User: The target is a bacterial rhodanese domain-containing protein: MAVRTISRDELKGRLDRGEEVVLVETLGPGYFEDAHLPGAINIPHTEVEELAPGLLPDKAAPIVVYCSNRACQNSPQAAKRLASLGYENVYDYEEGKQDWIEAGLPTESGLAA

The starting minibinder is: SSGSVTLEQLAAVLEKHKIYRPLRLERRQMRRAGGRLDVRGYRGFFKYMKRVYRDRPRLIRDLERLLRRAERRERAAQ

Folding the sequences together gives this model.
């Protein structure tokens, strides 16, 4: 299954319209604790198989994975792993957290989502 | 009686410990997933909670009790 991508503007548009989207940061917990997209959960790309069944129980839900920036490989690797587990609607926000912050959009911090 | 933890059971533990924004287990996702996590899924959830709430031993104990009960039922159902 090919991994779809989503732009910042489309992602923000969906969130502003109240569409249910599960945001997944695929970096390590330290990066997540420092800053993450509002409402995101943290599933490091190496832990997808262990954590996804309990944190993403609805395999049909729209899921957006992201990491730091377009050069970061964590999110495309996480997306491929999710697809292999049967997740049907996975999008990669390739430009990532850096793009979100540079656009002046809000973030949250801490380990708890 | 299967080896699982219901999202209702999980929510009750979280509410007891005053955690009102559980990790993305929204009502719609709960219903689409059958309202429960099997033992494998719950183990992953429990590992995540131990990471996030390591300084909350009563919460972690209650979450672990749910896991151990589900594991016992899974063995009994084999």

Every structure and change in binding discussed here is a prediction, not a measurement. What do the binder mutations L37R and R40E do in the first round?

Model: L37, in a strand, rests on target G54, and R40, in helix 3, hydrogen-bonds to the backbone of target E49. The variant ranks far lower than the starting design, which remains the parent. No reliable pose emerges, so neither mutation can be singled out.

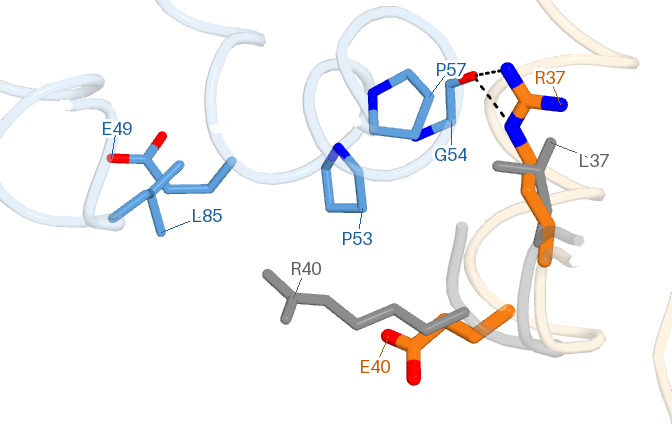
L37R and R40E near target E49, P53 and G54, with old side chains gray, new ones orange and target residues blue. In every panel, a dashed line is a polar contact in that particular model; the discussion ignores those that don't recur across predictions.

User: What about R24Y with F45E?

Model: R24, in helix 2, touches target G39, while F45, in helix 3, covers target G54 and L55. Predicted affinity decreases sharply, and the binder has no trustworthy placement. A charge facing nonpolar target L55 may be costly, though R24Y could contribute.

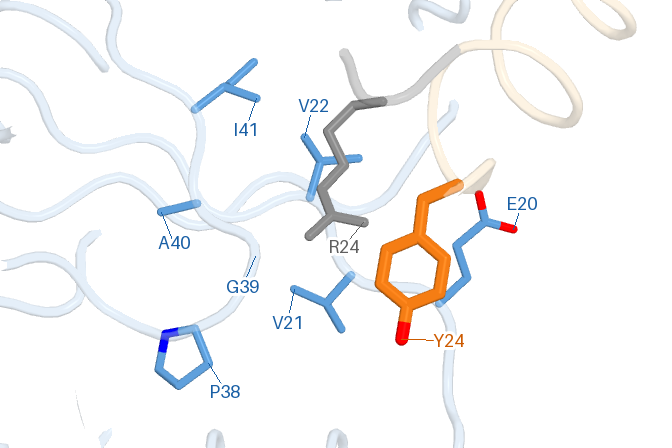
R24Y overlaid on the parent's pose, near target P38, G39 and I41.

User: And L37R with R51K?

Model: L37 contacts target G54; R51, in helix 3, lies against target P29 and forms a salt bridge with target E47. Computed binding goes down steeply, leaving the pose uncertain. Both variants containing L37R fare badly, which casts suspicion on it without isolating it.

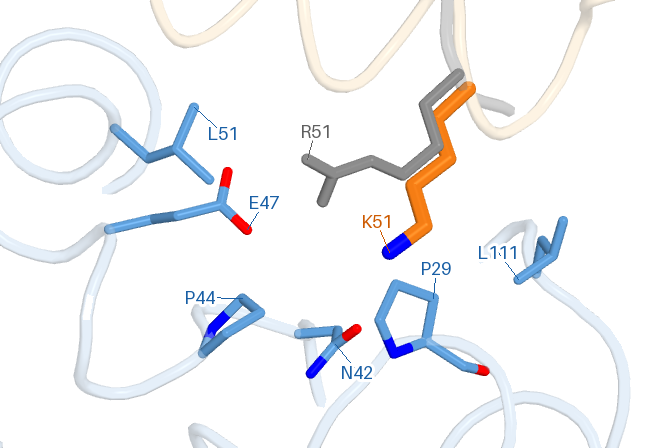
R51K overlaid on the parent's pose, near target P29, N42 and E47.

User: How do A33V and G44Y fare?

Model: A33, in helix 2, sits on target P57, and G44, in helix 3, grazes target E50 and L51. The modelled interface deteriorates severely. There is no dependable structure, but one or both larger side chains may lack room.

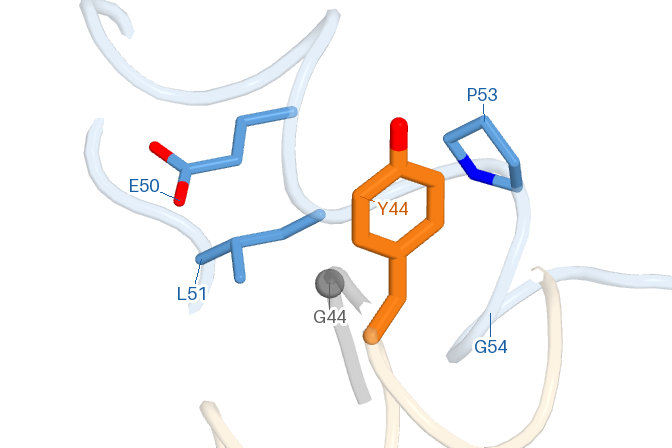
G44Y beside target E50 and L51.

User: What happens with R21Q and F45W?

Model: R21, in helix 2, just reaches target A113, and F45 lies over target G54 and L55. This pair ranks far lower, without a convincing pose. Tryptophan preserves aromatic character but may be too bulky; its effect cannot be separated from that of R21Q.

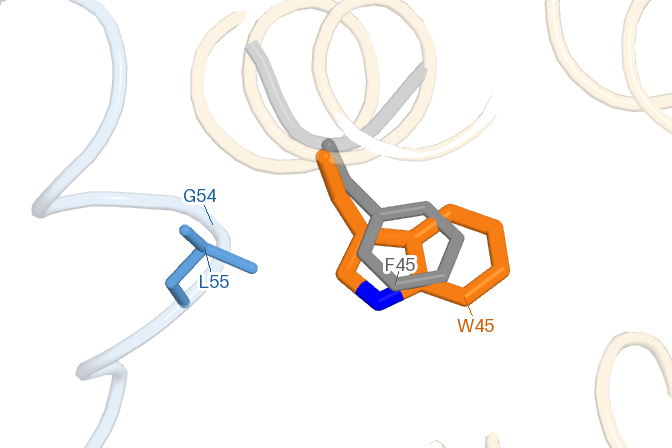
F45W beside target G54 and L55.

User: And R24T with G41Y?

Model: R24 meets target G39, while G41, in helix 3, skims target P53 and G54. Predicted affinity is much lower. The complex is too uncertain to explain why, although a ring replacing glycine could crowd the target helix.

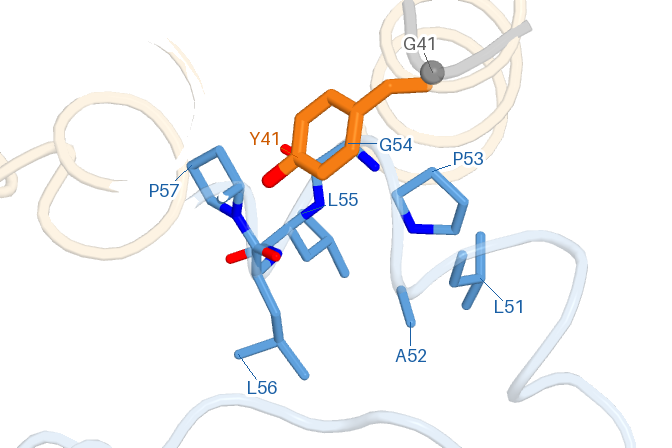
G41Y overlaid on the parent's pose, near target P53, G54 and L55.

User: What do R24M and R40N do?

Model: These arginines contact target G39 and the backbone of target E49, respectively. The variant ranks higher and becomes the parent. M24 has no lasting target contact and N40 only brushes target P53, so the arginines appear dispensable, but the new contacts do not explain the gain.

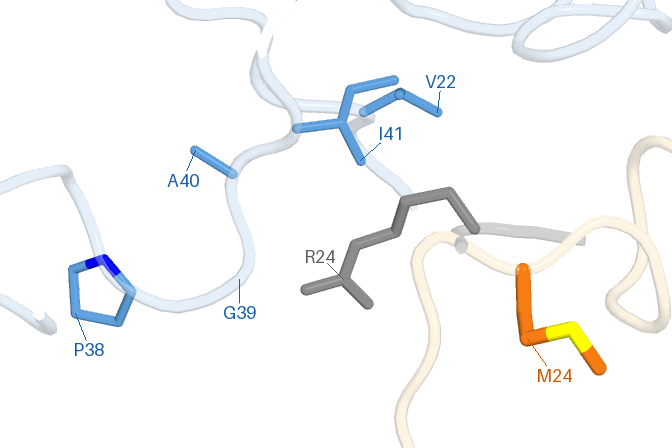
R24M near target V22, G39 and I41.

User: What about E26Q alone?

Model: In this parent, E26 in helix 2 makes no consistent target contact. Computed binding goes up, and the mutation is kept. Q26 hydrogen-bonds to the backbone of target G54, while binder Q29 gains a bond to target L55's backbone and contact with target L56. The amide probably helps because, unlike glutamate, it can donate hydrogen bonds and brings no negative charge toward backbone carbonyls.

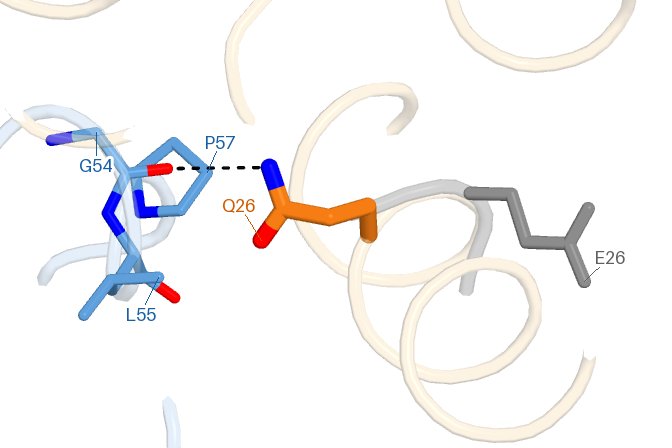
E26Q beside target G54, L55 and P57.

User: And Q26R?

Model: Q26 bonds to the backbone of target G54. With arginine, predicted affinity decreases, so glutamine stays. R26 touches target L55 and bonds to its backbone, but binder Q29 loses its hold on target L55 and L56, and binder L37 leaves target P57. The long, charged side chain seems to displace more than it supplies.

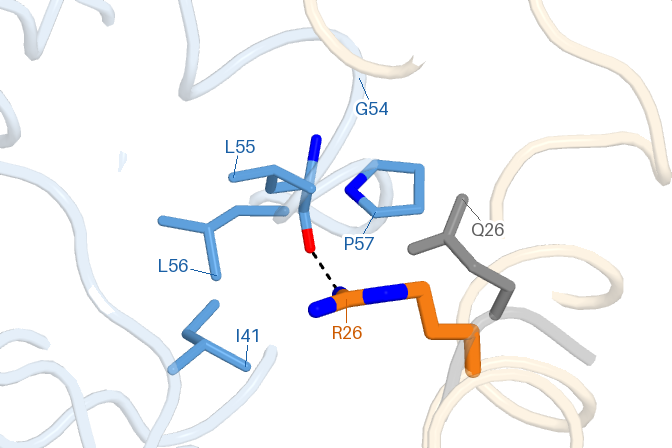
Q26R near target G54, L55, L56 and P57.

User: What does D62Q do?

Model: D62, in helix 4, has no regular partner on the target. The ranking hardly moves, and the parent stays. Q62 finds no partner either, presumably being too distant.

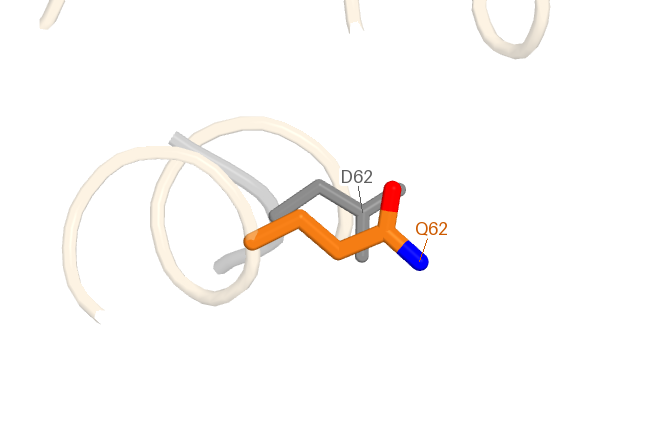
D62Q, with no target residue close enough to draw.

User: How does Q26Y compare?

Model: It replaces the glutamine bonded to target G54's backbone. Predicted affinity is about the same, so Q26 remains. Y26 keeps that bond and lies across target G54, L55 and P57, while binder L25 gains contact with target E20 and V22. However, binder Q29 and L37 lose the same contacts as with arginine, plausibly cancelling the gains.

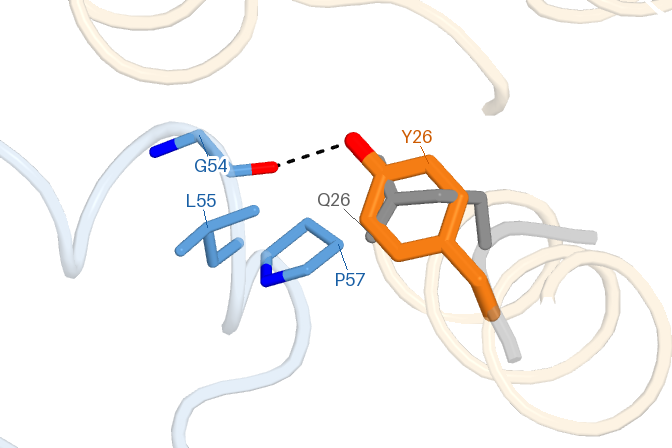
Q26Y beside target G54, L55 and P57.

User: What about P22M with G41A?

Model: P22, in helix 2, lacks a stable target contact, and G41 lightly touches target P53 and G54. The modelled interface improves, and both mutations carry forward. M22 settles on target L55 and A41 on target P53. Binder L25 gains contact with target V22, while binder Q29 and R51 bond to the backbones of target D58 and N42, respectively. Added nonpolar contact or removing a helical proline could help, but this round cannot apportion credit.

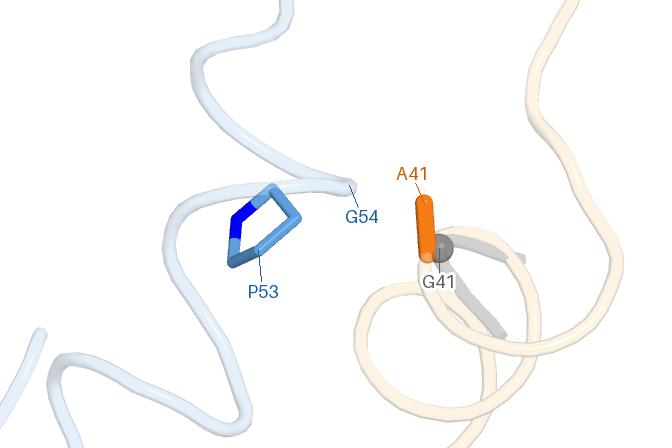
G41A beside target P53 and G54.

User: And A33M with K47Y?

Model: A33 rests on target P57. K47, in helix 3, forms salt bridges with target E47 and E50 and lies against target E50 and L51. Computed binding goes down, and neither mutation is kept. M33 reaches target P57 and D58, and binder Y48 gains target L51, but Y47 merely grazes target E50. Losing the charge pairs may outweigh the added packing.

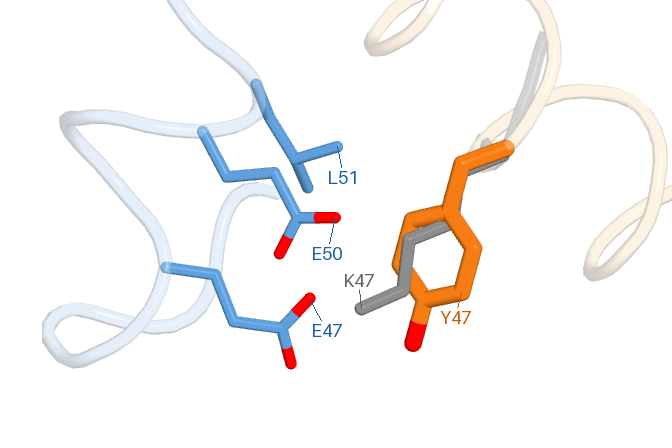
K47Y near target E47, E50 and L51.

User: What happens with R54W?

Model: R54, in a loop, scarcely meets target L111. The variant ranks about level with the parent, which is retained. W54 makes similarly glancing contact, and binder K47 loses touch with target L51. Position 54 seems too peripheral to exploit a large ring.

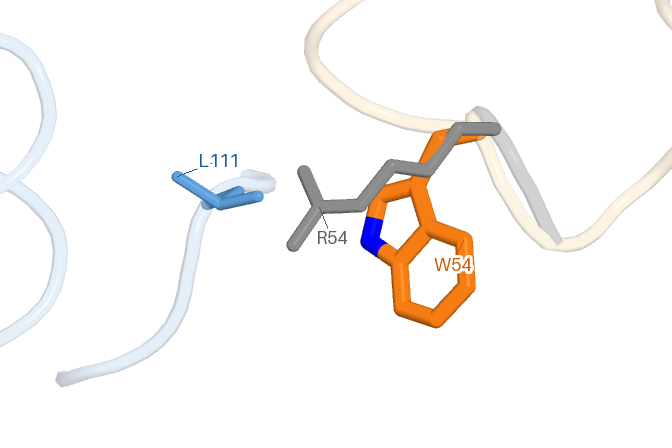
R54W near target L111.

User: How about M22F with K47Y?

Model: M22 leans on target L55, and K47 pairs with target E47 and E50. This combination ranks lower and is dropped. F22 shifts to target I41, Y47 rests on target E50, and binder Y48 gains contact with target L51 and a bond to target N42's backbone. The missing salt bridges are again a plausible cause, though K47Y is not isolated.

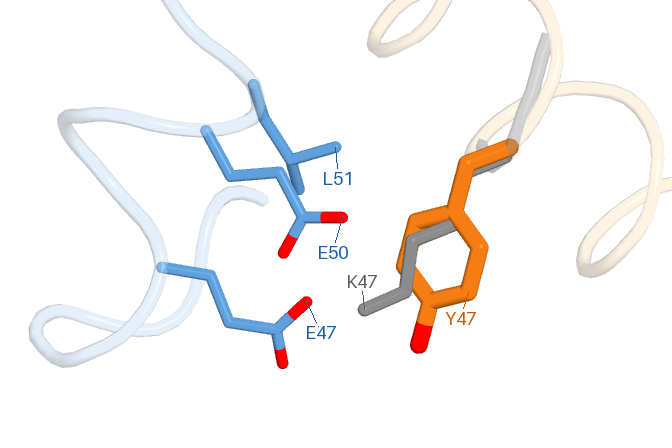
K47Y alongside target E47, E50 and L51.

User: And Q26M with Q29M?

Model: In helix 2, Q26 bonds to the backbones of target G54 and L55; Q29 bonds to those of target L55 and D58 and lies along target L56, P57 and D58. Computed binding is essentially unchanged, and the glutamines stay. M26 makes only faint contact and binder M30 loses target P57, but M29 spans target V22, L56, P57, D58 and A61. Broader nonpolar packing may offset the lost hydrogen bonds.

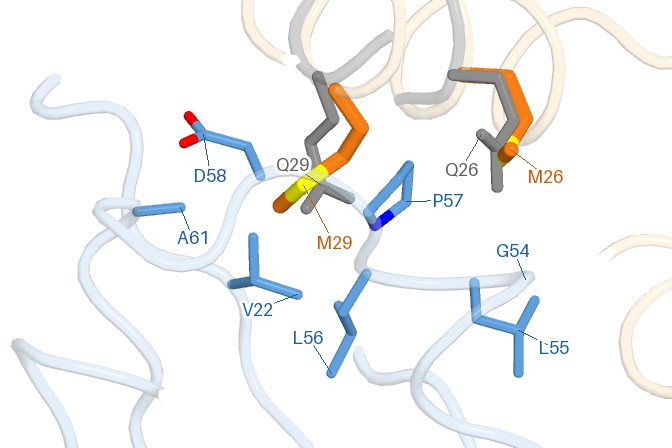
Q26M and Q29M near target V22, G54, L55, P57 and D58.

User: What does the reversion A41G do?

Model: A41 sits against target P53. Predicted affinity holds roughly steady, and the parent keeps alanine. G41 only skims target P53 and G54, so the methyl group apparently adds little, suggesting that P22M drives their joint gain.

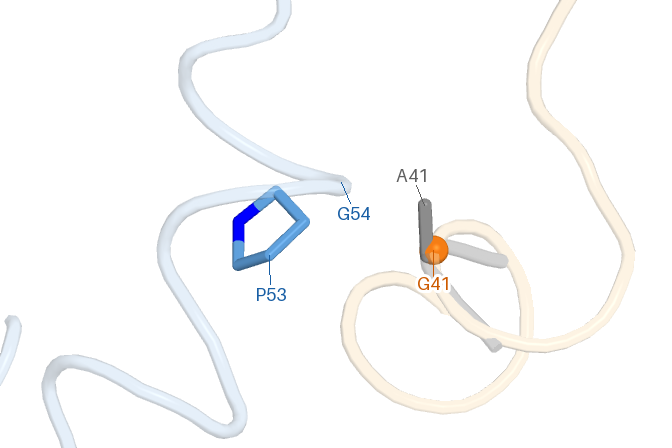
A41G beside target P53 and G54.

User: Which design is best overall?

Model: The one carrying P22M, R24M, E26Q, R40N and G41A, which ranks far higher than the start and has a confidently predicted interface: SSGSVTLEQLAAVLEKHKIYRMLMLQRRQMRRAGGRLDVNAYRGFFKYMKRVYRDRPRLIRDLERLLRRAERRERAAQ

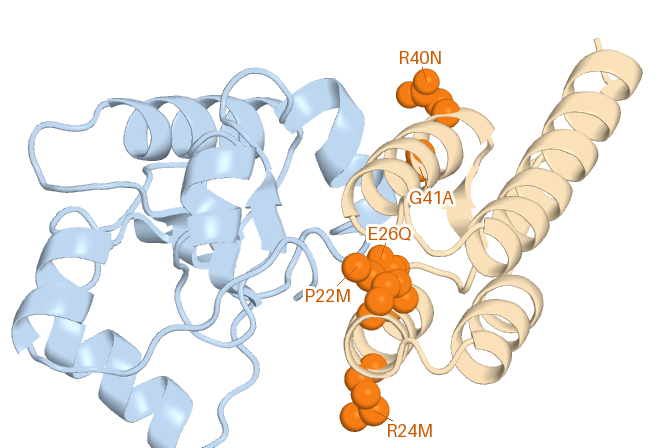
The final complex, with the target pale blue, the binder pale orange and side chains differing from the start as orange spheres.

User: What does this target want from a binder?

Model: The predictions favor nonpolar cover over target P53, G54, L55 and P57, supplied by binder M22, M30, A33, L37, F45 and Y48, with alanine or glycine at 41. Neutral side chains suit binder positions 26 and 29: glutamines bond to the target backbone, and paired methionines do about as well.

Around this patch, the predictions favor positive residues facing target acids: binder K47 with target E47 and E50, R51 with target E47, R28 and R32 with target E20, and R21 with target E108.

They disfavor glutamate or arginine at binder position 26. Less certainly, because those mutations come in pairs, they argue against charge at 37 or 45, tryptophan at 45, large rings at 41 or 44, and trading K47 for tyrosine.